The target is an S100/CaBP-9k-type calcium binding subdomain domain-containing protein from Tetraodontidae.

Target sequence: MEQPSALEGAMMLLMGVFNKYAGTDERKDTLSKAEVKTLVEKEFPHFLQLGDKKEVEAMLMELMSQGDQEVDFCQFMCQVATLTIIGKAIFEQLEACPQ

Starting antibody Fv, with each chain numbered sequentially: VH: EVQLQQSGAELVRAGSSVKMSCKASGYTFTDYDMNWVKQRPGQGLEWIGYINPENGVTKYNEKFKGKTTLTVDKSSSTAYMQLRSLTSEDSAVYFCARTLKIFKKIIMAYWGQGTTLTVSS VL: DIQMTQTTSSLSASLGDRVTISCRASQDIKLLLNWYQQKPDGTVKLLIYYALIRHSGVPSRFSGSGSGTDYSLTISNLEQEDIATYFCQQSLRLPPTFGGGTKLEIK

Predicted starting complex, target first:
Amino acid sequence: MEQPSALEGAMMLLMGVFNKYAGTDERKDTLSKAEVKTLVEKEFPHFLQLGDKKEVEAMLMELMSQGDQEVDFCQFMCQVATLTIIGKAIFEQLEACPQ
Amino acid sequence: EVQLQQSGAELVRAGSSVKMSCKASGYTFTDYDMNWVKQRPGQGLEWIGYINPENGVTKYNEKFKGKTTLTVDKSSSTAYMQLRSLTSEDSAVYFCARTLKIFKKIIMAYWGQGTTLTVSS
Amino acid sequence: DIQMTQTTSSLSASLGDRVTISCRASQDIKLLLNWYQQKPDGTVKLLIYYALIRHSGVPSRFSGSGSGTDYSLTISNLEQEDIATYFCQQSLRLPPTFGGGTKLEIK
Repeated sequence: MEQPSALEGAMMLLMGVFNKYAGTDERKDTLSKAEVKTLVEKEFPHFLQLGDKKEVEAMLMELMSQGDQEVDFCQFMCQVATLTIIGKAIFEQLEACPQ
Repeated sequence: EVQLQQSGAELVRAGSSVKMSCKASGYTFTDYDMNWVKQRPGQGLEWIGYINPENGVTKYNEKFKGKTTLTVDKSSSTAYMQLRSLTSEDSAVYFCARTLKIFKKIIMAYWGQGTTLTVSS
Repeated sequence: DIQMTQTTSSLSASLGDRVTISCRASQDIKLLLNWYQQKPDGTVKLLIYYALIRHSGVPSRFSGSGSGTDYSLTISNLEQEDIATYFCQQSLRLPPTFGGGTKLEIK
């Protein structure tokens, strides 16, 4: 297999993003709240430009963290799916409705 | 801390006009749209419209076009709403509200305390 | 306009209870729904936006759920300060429209 499909590639990228940030502490299979914050700051630069940076960051932190609890890959995938569903509805409206 | 301080209660005669105010503090006034909402006793909430304080551009709920004029004074960080040709149907509590600035959707995160308007015959 | 319906106009519950308040839209609103709390003194606060996301400072006992046309606000471990009227509001289309409200009282 010389090249993964678009969907397979997206899955590999999601795994890669999780692993990039989860490996910075003793628990390399989960994200701490601090690691989630770093992930939000680095992996959503264009989302952060779609409004007030602090308010968008607060939204992303509320969605992508579990209070002070660690986030495993299963939870991370649920959170990304939720954000993708919300984003799909929003961005389709921005293209269709100028206000 | 974001705060919206609204002007005091108004008792006015039918047929007249009223102008109420909403003074903003704790944020850059021109960076956020200011929304206005009506609440009649025992009823739900109705969105009136918003104004962009930077450029004065407004958007109104069609139900309130012709009734309502939204303005701002940038130098005092104050938004105003004027209601004209008052009737008893205009008796309500009126709120100003600032949105979150997230993806251009109306999410009214910060509300004034409300201004009660009573229209007498 | 999108019509928002809260069929339960008032609810009574005991301290510590889990309470669910329902909201229905006349069409799919794609999670673009907000919940507001109005205290008896008239003050209004945002609780939940985009159906699921708590606003800053909102206690974790408040949560939102739902999809499509049917949405819910859940308050776990009910406290005295939760006496209020709760409104839903859609933000899919202008004008944003509100449900009629659900008044929550403590027995």

All structures and effects on binding are computed rather than measured, so they may be mistaken.

The first variant combines VH K101R/VL K30S. In CDR-H3, VH K101 lies against target G51 and D52 and makes backbone hydrogen bonds to D52 and E55, while VL K30 in CDR-L1 touches target A89. Predicted affinity rises, and this becomes the current lead. The arginine keeps the same contacts, the serine only grazes the target, and new hydrogen bonds appear to target E55 and Q93. Neither replacement can be credited alone.

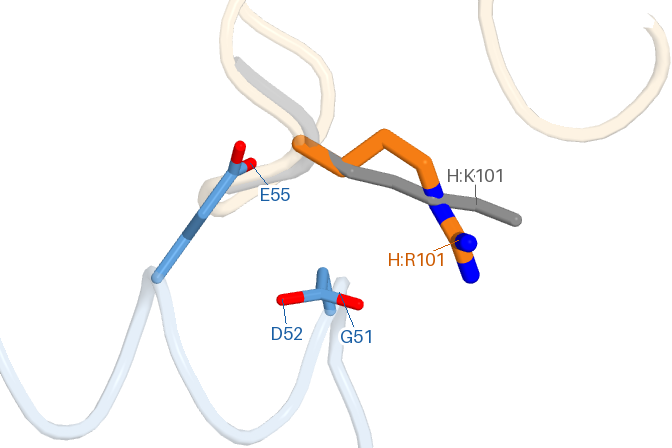
VH K101R beside target G51, D52 and E55, with the old side chain gray, the new one orange and target residues blue. In every panel, a dashed line is a polar contact in that particular model; the text counts only contacts that most of the models share.

VL S91I changes a CDR-L3 serine that has no lasting contact with the target. The variant comes out ahead in the prediction and is carried forward. Isoleucine makes no steady contact either, but VL L31 now reaches target T82, and VL L32 trades target I90 for I86. The effect is probably indirect, with the larger side chain repositioning CDR-L1.

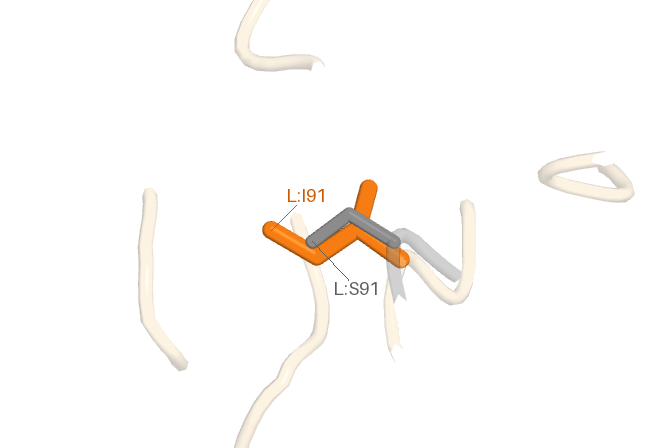
VL S91I, with no target residue near enough to draw.

VH Y32M replaces a CDR-H1 tyrosine that rests against target E55 and hydrogen-bonds to it. This is expected to reduce affinity, so the tyrosine stays. Methionine touches target D52 instead. It has no hydroxyl to donate a hydrogen bond to the glutamate, which plausibly explains the loss.

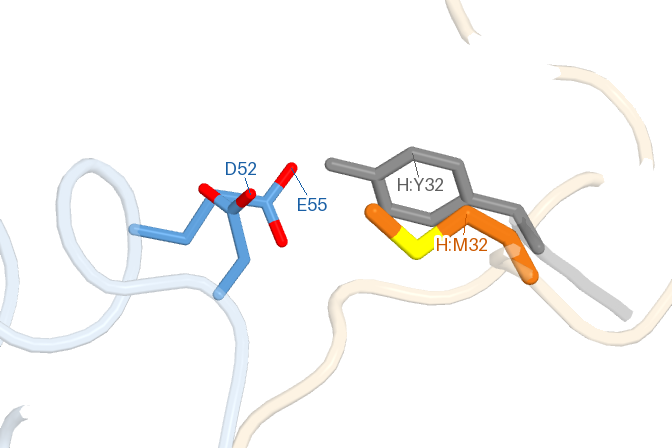
VH Y32M with target D52 and E55.

Next comes VH F103D/VL S30G. VH F103 in CDR-H3 sits among target F47, L50, V56, M59 and I90, its backbone hydrogen-bonded to that of L50. VL S30 merely brushes target I85, I86 and A89. Predicted affinity falls sharply, and the pair is dropped. The model cannot place this variant reliably, so its contacts are unknown. A carboxylate in a hydrophobic pocket is the likely problem, though the glycine may contribute.

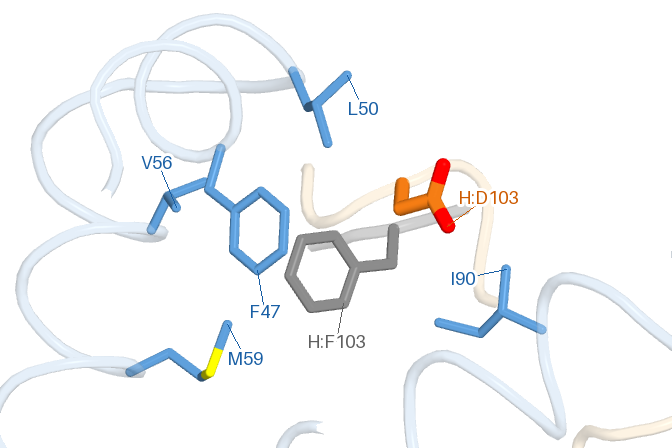
VH F103D with target F47, L50, V56, M59 and I90.

VH K105S shortens a CDR-H3 lysine that leans on target I90 and hydrogen-bonds to Q93. The replacement is expected to enhance affinity and joins the current lead. Serine hardly reaches I90, and target Q93 gains a hydrogen bond with the backbone of VL I91. Holding a long, charged side chain beside a hydrophobic residue may have cost more than its contacts returned.

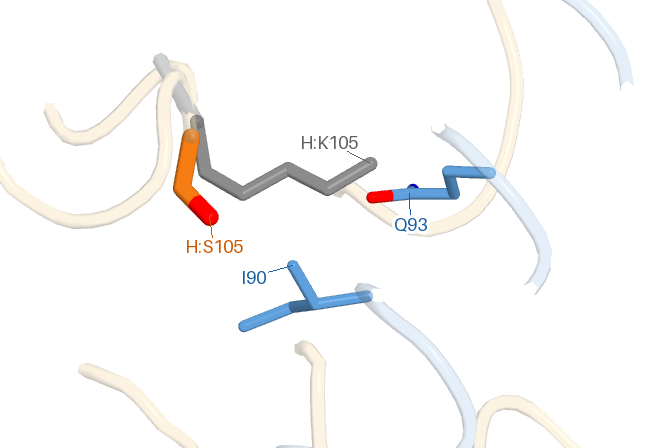
VH K105S near target I90 and Q93.

VL S30Y/L32H puts two rings into CDR-L1, where VL S30 skims the target and VL L32 contacts target I86 and A89. The variant comes out behind the current lead in the prediction. Tyrosine picks up A89, histidine retains only I86, and the bond from VL I91 to target Q93 disappears. Polar histidine may suit this nonpolar surface less well than leucine, but the two effects cannot be separated.

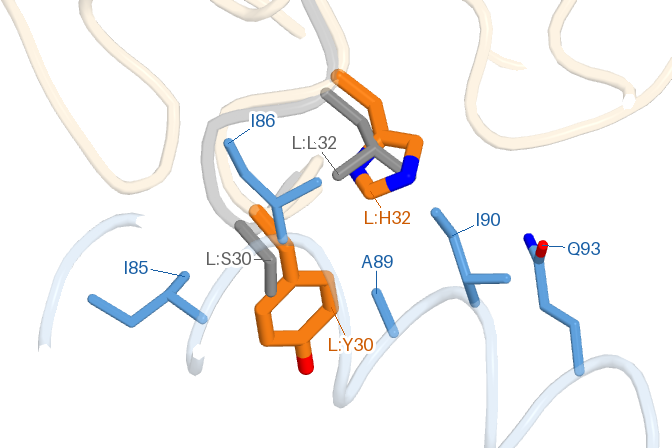
VL S30Y/L32H facing target I85, I86, A89, I90 and Q93.

In CDR-L2, VL L52Y enlarges a leucine that scarcely meets target T82. Predicted affinity is about the same, and the current lead stands. Tyrosine does settle against T82, and VL R54 adds contact with target E62. Extra contact at what seems to be the rim of the interface apparently counts for little.

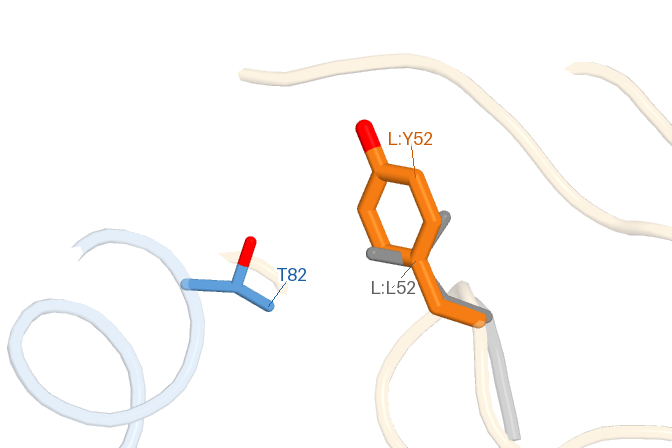
VL L52Y next to target T82.

VL Y50V, in the same loop, replaces a tyrosine lying across target I86 and I90. This variant comes out far behind in the prediction and is discarded. Valine reaches only I86, and VH F103 loses target F47 and L50, including its backbone hydrogen bond. The tyrosine therefore seems both to cover the target helix and to help hold CDR-H3 in place.

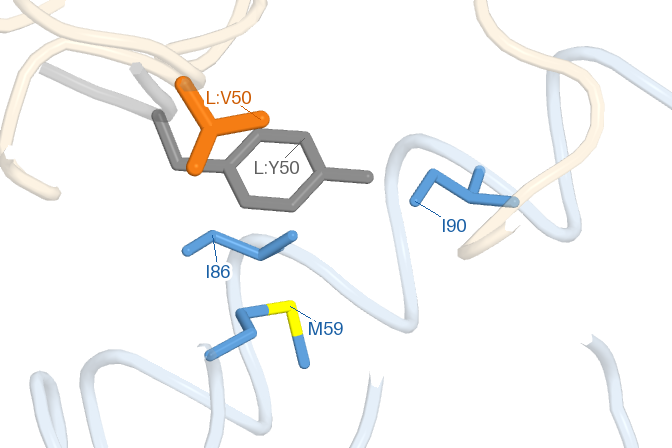
VL Y50V with target M59, I86 and I90.

VH F103W/VL L31V changes the phenylalanine lodged among target F47, L50, M59 and I90, along with a CDR-L1 leucine touching target I85 and I86. Predicted affinity falls, so neither replacement is kept. Tryptophan adds target V56 and L83 and hydrogen-bonds to the backbone of F47, but the bond to L50 is gone. Valine nearly loses its partners, and VL L32 leaves target I86. A fuller pocket may not offset a looser CDR-L1, although either replacement could be responsible.

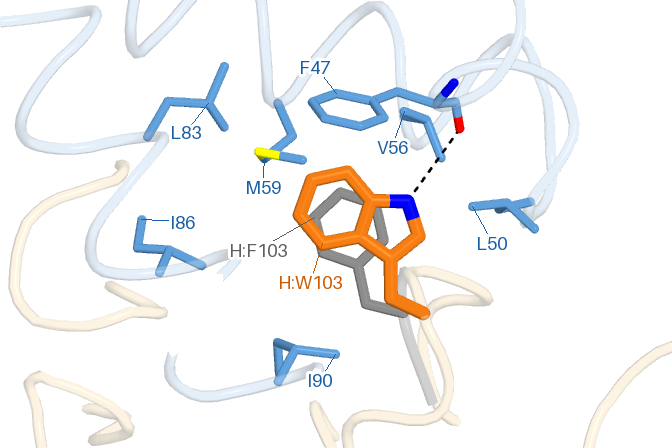
VH F103W among target F47, L50, V56, M59, L83, I86 and I90.

VL L32F alters only the leucine that meets target I86 and A89. It is expected to reduce affinity, and leucine is retained. Phenylalanine keeps both contacts and adds target I90, yet the bond between VL I91 and target Q93 is lost, as it was in the histidine variant. A rigid ring here may crowd the neighboring CDR-L3.

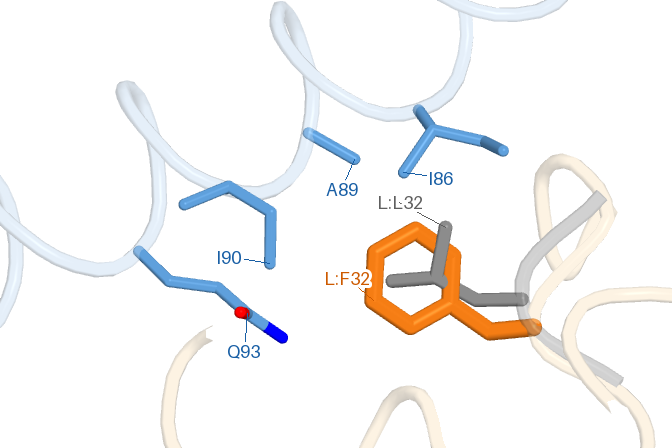
VL L32F beside target I86, A89, I90 and Q93.

VH F103R returns to the phenylalanine between target F47, L50, M59 and I90. Predicted affinity falls steeply, leaving the current lead in place. Arginine preserves the contact and backbone bond with L50 but gives up the other three residues. This single replacement suggests that the pocket needs nonpolar filling, for which the backbone bond is no substitute.

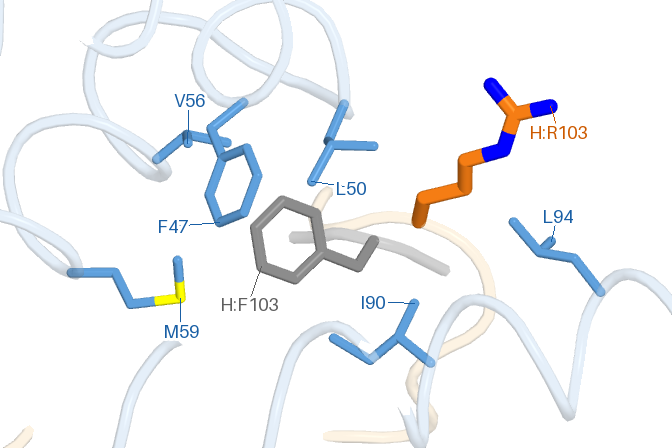
VH F103R with target F47, L50, V56, M59, I90 and L94.

VH R101Y exchanges the arginine that lies along target G51 and D52 and bonds through its backbone to D52 and E55. The variant comes out roughly level in the prediction, so arginine remains. Tyrosine reproduces all of those interactions. This position appears to work mainly through its backbone, with little need for a positive charge.

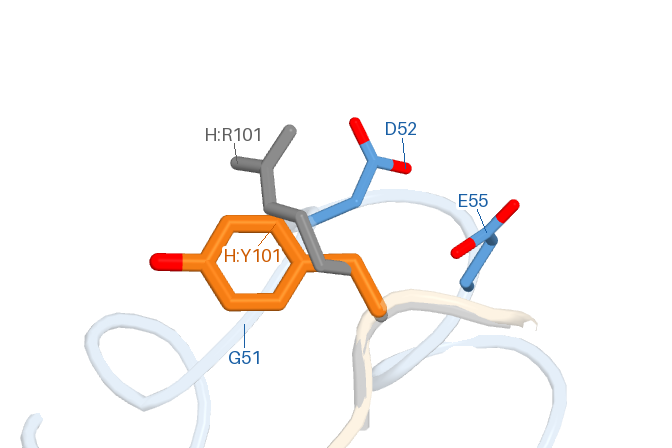
VH R101Y alongside target G51, D52 and E55.

VL R54P replaces a CDR-L2 arginine that forms a salt bridge with target E62. Predicted affinity hardly moves, and the replacement is not adopted. Proline makes only glancing contact with E62. The bridge may be worth little because exposed charges interact almost as well with water as with each other.

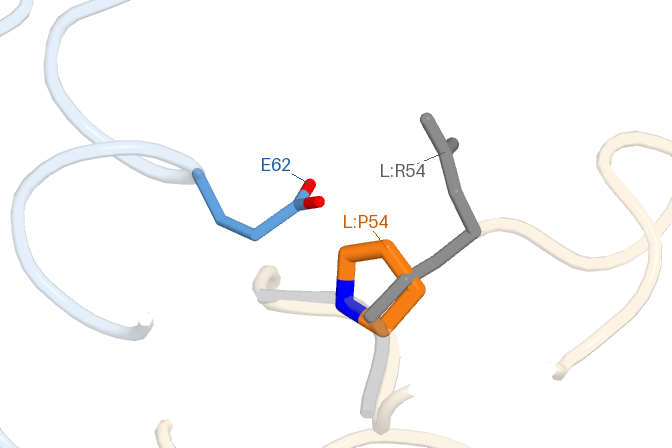
VL R54P near target E62.

VH S105E places a glutamate where serine just brushes target I90. It comes out behind in the prediction, and serine stays. Glutamate makes fuller contact with I90, but VH F103 loses its backbone bond to target L50 and VL L32 loses target I86. Since serine outranks both lysine and glutamate, the site seems to disfavor long, charged side chains of either sign.

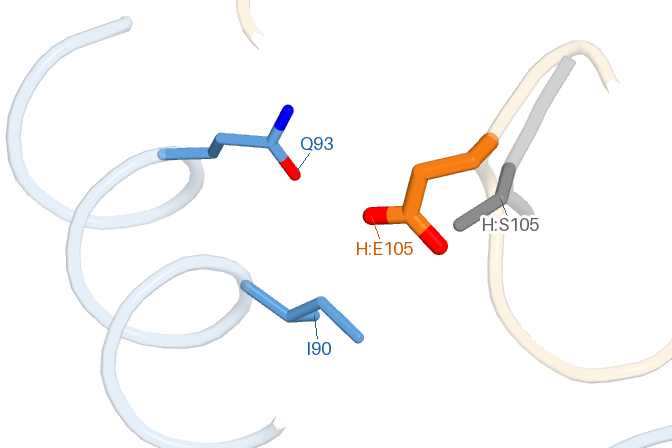
VH S105E with target I90 and Q93.

VL Y49L changes a framework tyrosine that rests on target M59. It is expected to leave affinity much as it is, and the current lead is unchanged. Leucine touches M59 too, suggesting that a nonpolar surface suffices without the ring or hydroxyl.

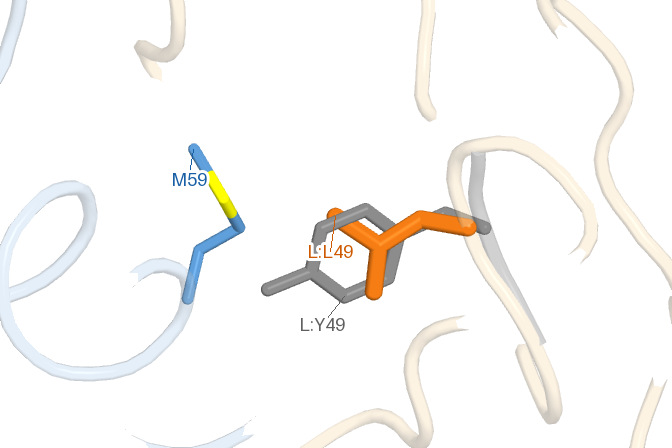
VL Y49L against target M59.

VH R98K/VL L31Y changes a CDR-H3 arginine salt-bridged to target E55 and the leucine on target I85 and I86. Predicted affinity holds about steady, and the pair is not taken forward. Lysine loses the bridge, while tyrosine keeps the leucine's contacts and adds target T82. A loss and a gain may cancel, or both replacements may be nearly neutral.

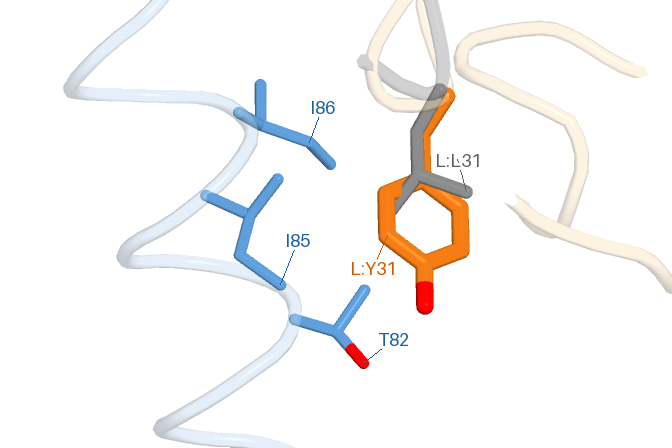
VL L31Y with target T82, I85 and I86.

The best design overall carries VH K101R/K105S and VL K30S/S91I, and it comes out far ahead of the starting antibody in the prediction, with a confidently modelled interface.

Final sequence: VH: EVQLQQSGAELVRAGSSVKMSCKASGYTFTDYDMNWVKQRPGQGLEWIGYINPENGVTKYNEKFKGKTTLTVDKSSSTAYMQLRSLTSEDSAVYFCARTLRIFKSIIMAYWGQGTTLTVSS VL: DIQMTQTTSSLSASLGDRVTISCRASQDISLLLNWYQQKPDGTVKLLIYYALIRHSGVPSRFSGSGSGTDYSLTISNLEQEDIATYFCQQILRLPPTFGGGTKLEIK

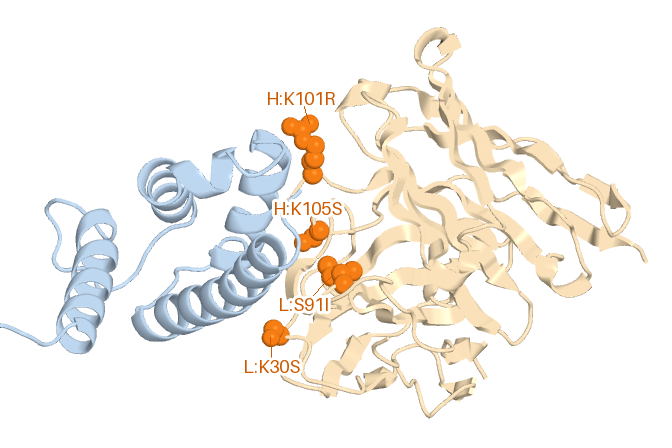
The final complex, with the target pale blue, the binder pale orange and side chains that differ from the start as orange spheres.

Against this target, the predictions favor a hydrophobic core built on two aromatic residues: VH F103 in the pocket of target F47, L50, M59 and I90, and VL Y50 across target I86 and I90. Around them, leucine is preferred to a ring at VL 32, VL 31 may need more reach than valine offers, and VL 49 accepts tyrosine or leucine. On the polar side, they favor a hydrogen-bonding tyrosine at VH 32 facing target E55. The best design also has backbone bonds from VH 101 to target D52 and E55, and from VL 91 and 92 to target Q93, with isoleucine preferred to serine at VL 91 and a small serine preferred at VH 105.

The predictions argue against charge at VH 103, a small side chain at VL 50 and long, charged residues at VH 105. They are largely indifferent to the replacements tried singly at VH 101, VL 52 and VL 54. Overall, they favor preserving the core and its backbone hydrogen bonds over simply adding contacts.